Engineer: Which surface of the target does the binder cover? The target is a C-type lectin domain-containing protein from Pleurodeles waltl, possibly just one domain of it, and the binder is a 90-residue minibinder.

Target sequence: MEGLKGYLCKDLNESICVMCPYNWMVFREGCYFISEELKSWTSSEEYCVSRQSHLLLIDDEEEMNFIEAKGTSKSFFWIGLQINGSRPEWTWLNGSTLQKDRIPTNIGEAVSSCASYNKKKMYSVKCNDTHKWICEKKAIQFSKRSFDSNQLSKDQF

Starting binder: NNEKFNLVIRFGGGSTYESEVKKNESPEKIVKIFKEAAKKAKTSKEVKFLAIVARQFVEMFNLSDKDAKKIKKILKKALKRAKKEEAKKQ

Predicted structure:
Amino acid sequence: MEGLKGYLCKDLNESICVMCPYNWMVFREGCYFISEELKSWTSSEEYCVSRQSHLLLIDDEEEMNFIEAKGTSKSFFWIGLQINGSRPEWTWLNGSTLQKDRIPTNIGEAVSSCASYNKKKMYSVKCNDTHKWICEKKAIQFSKRSFDSNQLSKDQF
Amino acid sequence: NNEKFNLVIRFGGGSTYESEVKKNESPEKIVKIFKEAAKKAKTSKEVKFLAIVARQFVEMFNLSDKDAKKIKKILKKALKRAKKEEAKKQ
């Protein structure tokens, strides 16, 4: 297991070059969009998809610290965590299953099946409620590690 | 065609260069980007990193040989400057 899990402190001296869409924020190799508008969970995901992205998938504490630094503590934000309508198992949009001790806090009805985020906590909310949202996608990265061309015959640069 | 991006280069030594870049950016702006980024690169390793990025930009933005040559000249000057400063410190 050679974990490139979005948290890498070993090579702090390594240079990186990334690009994100204008008005998207950069964190590590990711681009993040934090909405000012309110939408349902489904409409929020559709917005993210239209921007070749997805609702936020929370990986680790550093990512949450970055989000908190953007002044998000006073609002609730849709994230990419939901229960499929078949049976109650919280699943990230990438298919990963949530651990039992991280289940969103239930606010109200038991059929609430979409997750909202505030202050490093996740909440179970009705999907038709309107919240702000966060989109996430991979940044375009300009480094030789992401591009194995195997061609070093003419290194004129 | 008006699609814009934020370019962020973070050098290993802590310096950062940022710029807006359009999807169909002009060659003149691309050359200027490397001119300005090279001012922020303090070590020969950081300048060599810019050379790697420049090759990818030449392909991505379809730069002419003349414009690629301008960038190469900028980076060669920056490399000389960085090596001179490194020798002074040692």

Analyst: It covers an exposed strand edge, from the target's Ile16 to Cys20, and a neighboring patch around Phe142 and Phe157. The binder's first strand pairs with that edge and adjoining Tyr22 through backbone hydrogen bonds, while its second helix covers the patch. All structures and outcomes here are computational predictions from a model's assessment of the interface, not measurements. Each mutant is compared with the template, the best design so far.

Engineer: What does G12N/V53L/Q56F/K72M do?

Analyst: The calculation is indifferent to it, so the template stays. The binder's Asn12 adds a hydrogen bond to the target's Ser15 and touches Asn13 and Glu14. Leu53 keeps valine's contacts, and Phe56 reaches beyond the target's Phe142 to Phe147 and Leu152. But Met72 leaves the target's Phe157, and other contacts slip, so gains and losses may cancel.

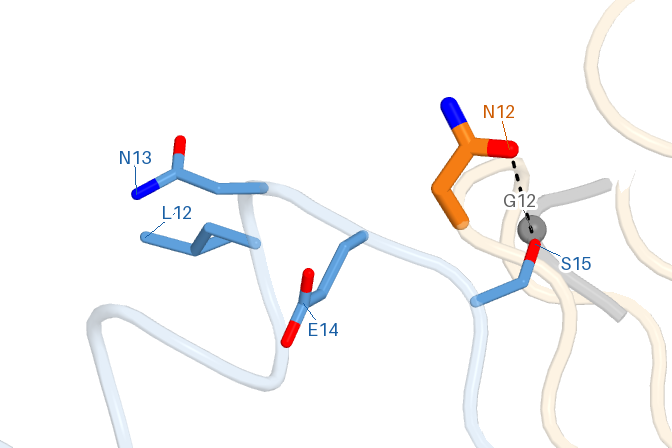
G12N beside the target's Asn13, Glu14 and Ser15, with the old residue in gray, the new in orange and the target in blue. Dashes in these pictures mark polar contacts in a single prediction; the text counts only contacts that most of the models share.

Engineer: And V8F/E20R/F49L/A51K?

Analyst: That mutant is far less likely to bind, by the model, and has no reliable placement. In the template, Val8 meets the target's Val26, Glu20 its Tyr22, Phe49 its Ser15 to Cys17, and Ala51 its Phe157. Changing size or charge at all these sites together leaves the cause open.

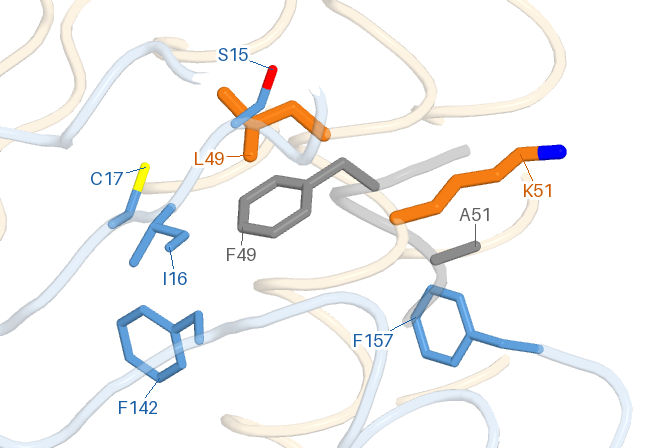
F49L and A51K with the target's Ser15, Ile16, Cys17, Phe142 and Phe157.

Engineer: How does F5W/L7M/A51S/I52Y fare?

Analyst: It is expected to be a weaker binder. The binder's Phe5 and Leu7 both lie against the target's Met19, while Ala51 and Ile52 meet its Phe157 and Lys144. Larger rings might crowd those sites, but the predicted arrangement is too uncertain to tell.

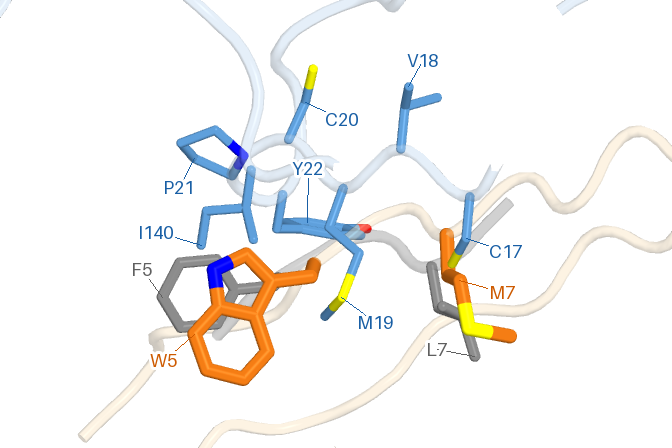
F5W and L7M along the target's Cys17 to Tyr22, with Ile140.

Engineer: What about M60D?

Analyst: It is computed to be unfavorable. The binder's Met60, at the helical part of the interface, rests against the target's Phe142, and with aspartate the model cannot place the binder dependably. A short, charged side chain probably makes a poor substitute for a flexible, greasy one beside that ring.

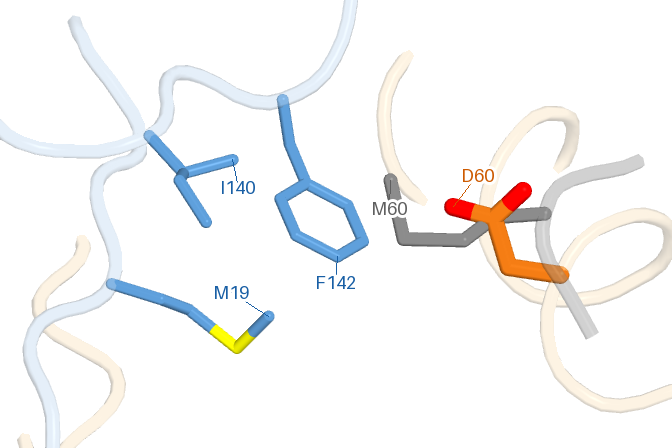
M60D near the target's Met19, Ile140 and Phe142.

Engineer: What happens with R10L/K72N?

Analyst: Predicted binding hardly changes, and the template stands. The binder's Leu10 keeps arginine's backbone hydrogen bond to the target's Ile16 and also touches its Leu4 and Leu8. Asn72 loses the target's Phe157. This suggests that strand pairing at position 10 does not need a positive charge.

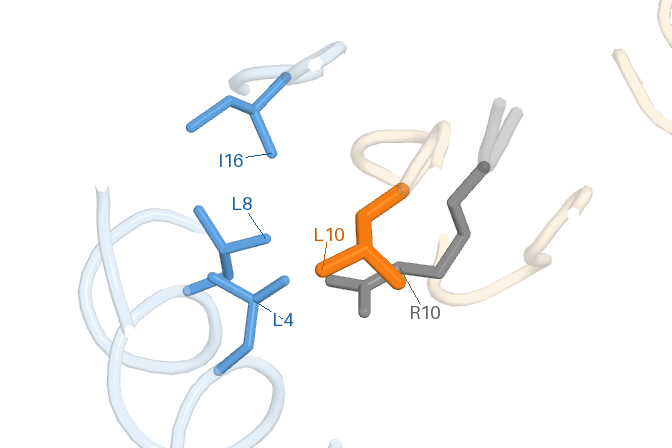
R10L with the target's Leu4, Leu8 and Ile16.

Engineer: And R10E/F11L/I52W/V53I?

Analyst: The calculation strongly disfavors it, and yields no trustworthy arrangement. In the template, Arg10 pairs with the target's Ile16, Phe11 grazes its Ser15, Ile52 meets its Lys144, and Val53 sits against its Cys17 and Phe142. Extra bulk on the helix or the reversed charge could be responsible.

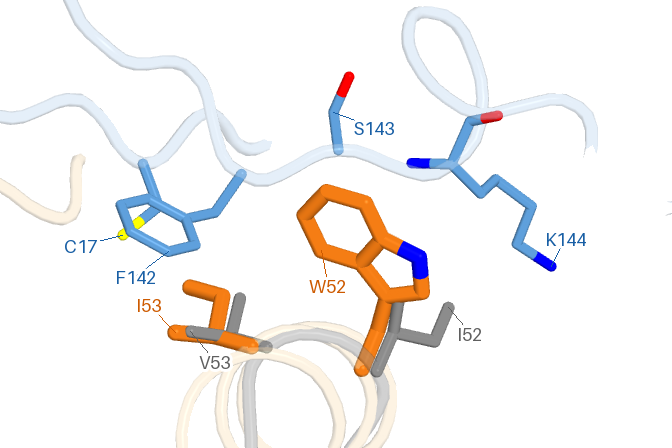
I52W and V53I laid onto the earlier design's pose, near the target's Cys17, Phe142, Ser143 and Lys144.

Engineer: What comes of L7F/M60F?

Analyst: It is predicted to destabilize the complex severely. The binder's Leu7 touches the target's Met19, and Met60 its Phe142. The mutant's position is unresolved, though rigid rings may fit poorly where more adaptable side chains sit.

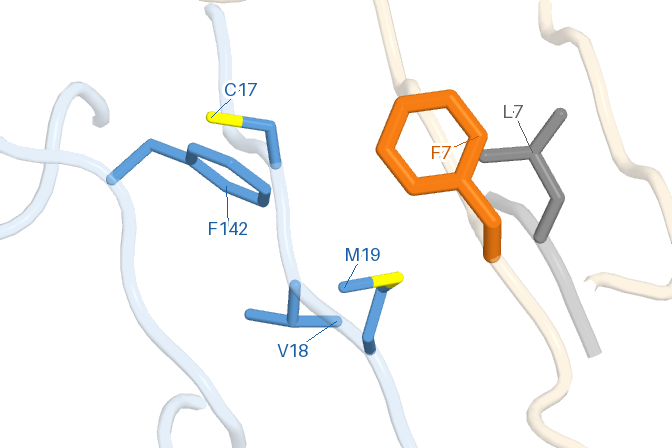
L7F with the target's Cys17, Val18, Met19 and Phe142.

Engineer: How about I9Y/V53D?

Analyst: By the model, binding becomes much less likely, with no credible docking. The binder's Ile9 and Val53 converge on the target's Cys17 from strand and helix. A bulky tyrosine and a charged aspartate could each upset that nonpolar junction.

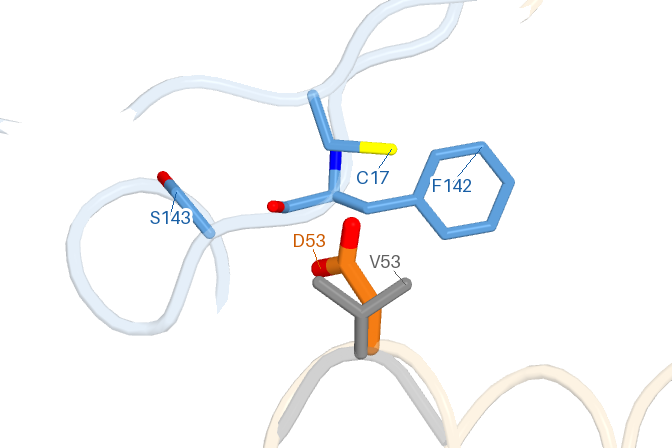
V53D laid onto the earlier design's pose, near the target's Cys17, Phe142 and Ser143.

Engineer: What does F49L do by itself?

Analyst: It is expected to make a much weaker binder. The ring of the binder's Phe49 spans the target's Ser15, Ile16 and Cys17, and with leucine the model finds no dependable fit. Being hydrophobic is apparently insufficient here, and the ring's broad face may be needed. This mutation could also account for the result of V8F/E20R/F49L/A51K.

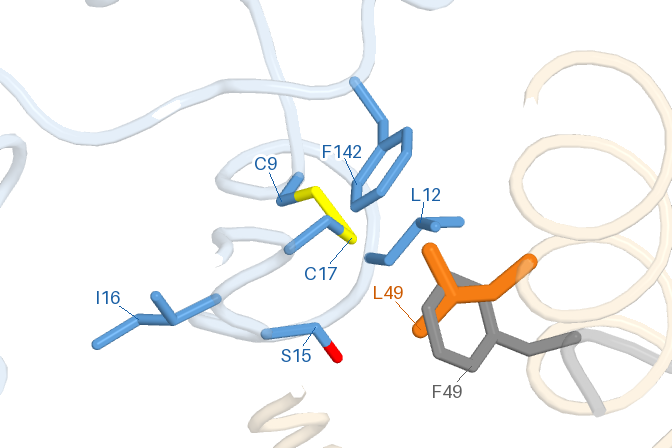
F49L with the target's Ser15, Ile16, Cys17 and Phe142.

Engineer: And R55E?

Analyst: The calculation favors it, and it becomes the template. The binder's Arg55 touches the target's Phe157, whereas Glu55 makes no lasting contact, and the binder's Val58 and Lys72 also leave that ring. The contacts don't explain the gain, although the charge reversal might let this end of the target settle differently.

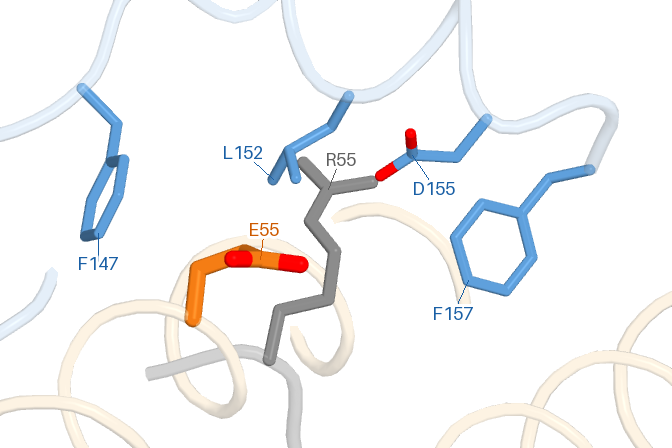
R55E near the target's Phe147, Leu152, Asp155 and Phe157.

Engineer: What is the effect of N6V/F57W?

Analyst: The pair is predicted to stabilize the complex, so both mutations carry forward. The binder's Val6 gives up asparagine's hydrogen bond to the backbone of the target's Trp24, but stays paired with Cys20 and in touch with Tyr22. Trp57 keeps the contact with the target's Phe142, and the binder's Val21 now meets Met19. Valine suits strands and tryptophan offers more surface, so either could be helping.

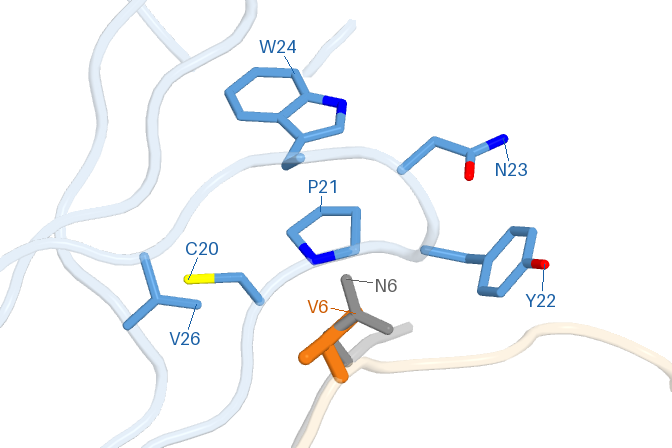
N6V with the target's Cys20 to Trp24 and Val26.

Engineer: What about F5V/E20V/F49V/Q56M?

Analyst: It is computed to be highly unfavorable, and the binder shifts. Its Val5 loses the target's Cys20, Val20 loses a hydrogen bond to Tyr22, and Val49 only brushes Ile16. Met56 gains nonpolar contacts but forfeits glutamine's hydrogen bonds to the target's Ser143 and Asn150. Even a new salt bridge from the binder's Arg10 to the target's Glu29 does not rescue it. Losing the ring at position 49 is a plausible contributor, given F49L.

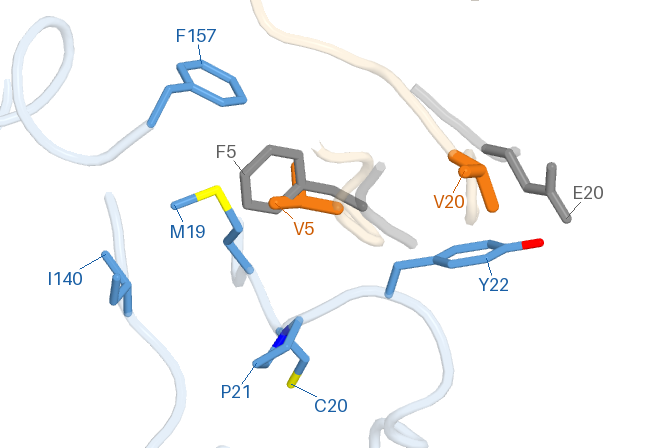
F5V and E20V with the target's Met19 to Tyr22, Ile140 and Phe157.

Engineer: How does F61Y compare?

Analyst: It is about as likely to bind as the template, by the model, and is not kept. Either ring at the binder's position 61 touches the target's Phe157, so the added hydroxyl seems to be tolerated without contributing.

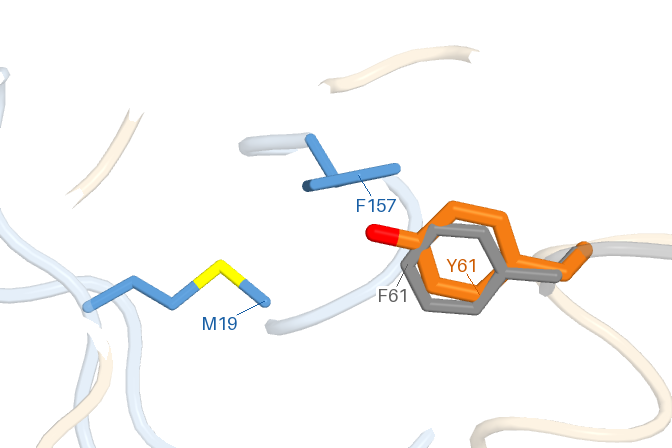
F61Y with the target's Met19 and Phe157.

Engineer: And G12A/S15N/E20I/K42E?

Analyst: This is expected to be a stronger binder, and it becomes the template. The binder's Ala12 keeps the backbone hydrogen bond to the target's Ser15 and adds contacts with Asn13 and Glu14. Ile20 loses glutamate's hydrogen bond to the target's Tyr22 but still lies against it, and Val6 now reaches the target's Val26. The binder's positions 15 and 42 make no stable contact before or after. Better nonpolar contact may be the reason, but no single mutation can take the credit.

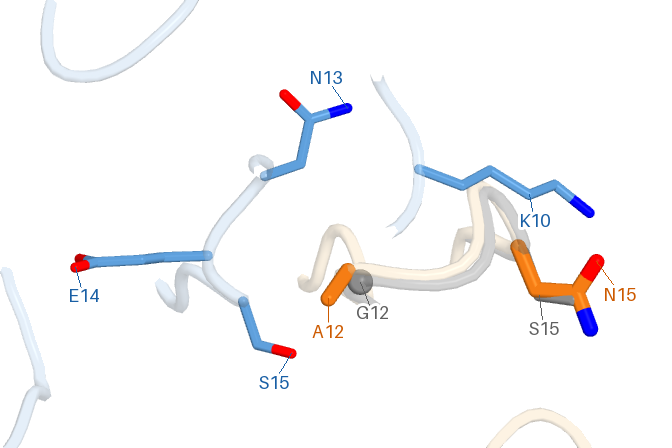
G12A and S15N near the target's Lys10, Asn13, Glu14 and Ser15.

Engineer: What does L7F do on this template?

Analyst: It is heavily disfavored by the calculation. The binder's Phe7 touches the target's Cys17 as well as Met19, yet Val6 loses the target's Val26 and Gln56 loses close contact with its Asn150. The larger ring may nudge neighboring parts of the interface out of place, which would also fit L7F/M60F.

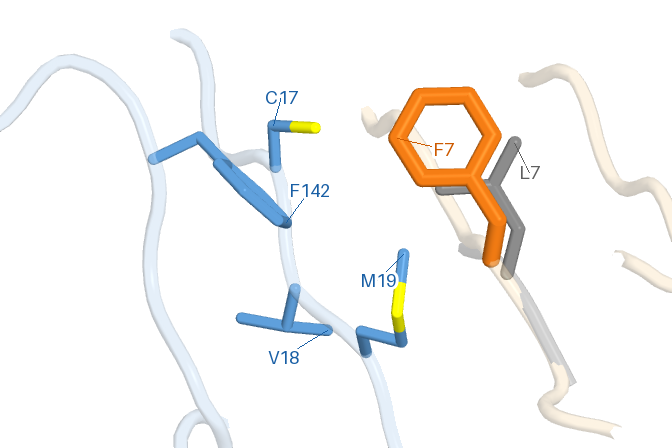
L7F beside the target's Cys17, Val18, Met19 and Phe142.

Engineer: And V6Y/L7F/R10V/V53W?

Analyst: It is predicted to destabilize the complex greatly, leaving the binder's placement uncertain. In the template, Val6, Leu7 and Arg10 line the target's strand edge, and Val53 touches its Cys17. L7F may be enough to explain this, so the other mutations cannot be judged separately.

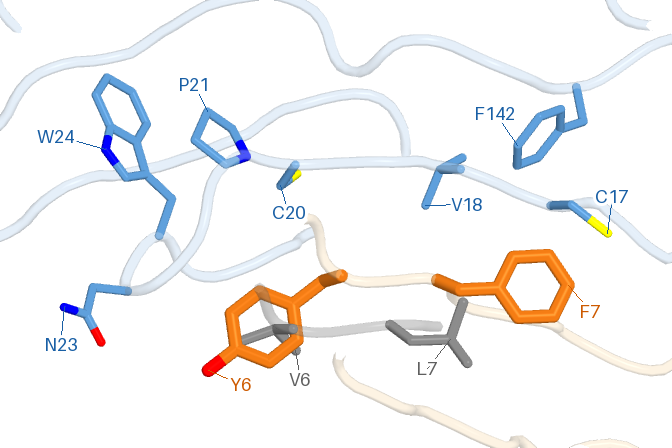
V6Y and L7F with the target's Cys17, Val18, Cys20, Pro21, Asn23, Trp24 and Phe142.

Engineer: Which design comes out best?

Analyst: The one carrying N6V/G12A/S15N/E20I/K42E/R55E/F57W. The model is confident of its interface and rates it far more likely to bind than the starting design.

Final binder: NNEKFVLVIRFAGGNTYESIVKKNESPEKIVKIFKEAAKKAETSKEVKFLAIVAEQWVEMFNLSDKDAKKIKKILKKALKRAKKEEAKKQ

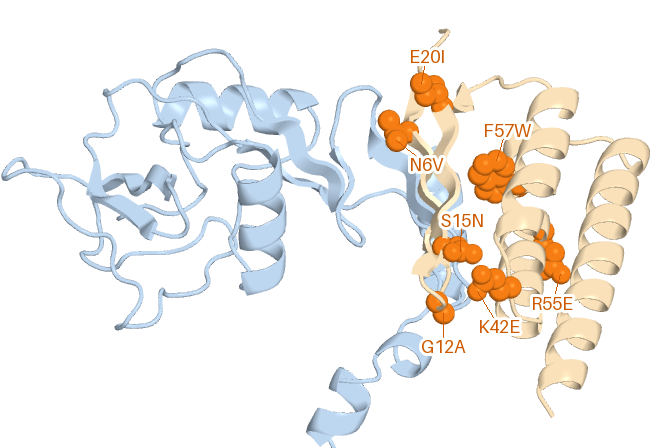
The whole final complex, with the target in pale blue, the binder in pale orange and the side chains that differ from the start as orange spheres.

Engineer: So what does this target want from a binder?

Analyst: The predictions favor a strand whose positions 4, 6, 8 and 10 pair with the backbone of the target's Tyr22, Cys20, Val18 and Ile16. Between them, the binder's Phe5, Leu7 and Ile9 cover the target's Met19 and Cys17. The clearest preferences are for leucine over phenylalanine at 7, phenylalanine over leucine at 49, and methionine over aspartate at 60.

In the best design, the helix also places Val53 against the target's Cys17, Trp57 against Phe142, and Phe61, for which tyrosine serves equally, against Phe157. The binder's Gln56 hydrogen-bonds to the target's Ser143 and Asn150, and its Glu59 forms a salt bridge with Lys154. Glutamate is favored over arginine at 55, for unclear reasons, while Val6, Ala12, Ile20 and Trp57 have support only in combinations.

The predictions argue against crowding position 7, shrinking position 49 or putting a negative charge at 60. They also warn against judging a mutation by the contacts it adds, since Phe7 touches more of the target and is disfavored, while Glu55 touches less and is favored.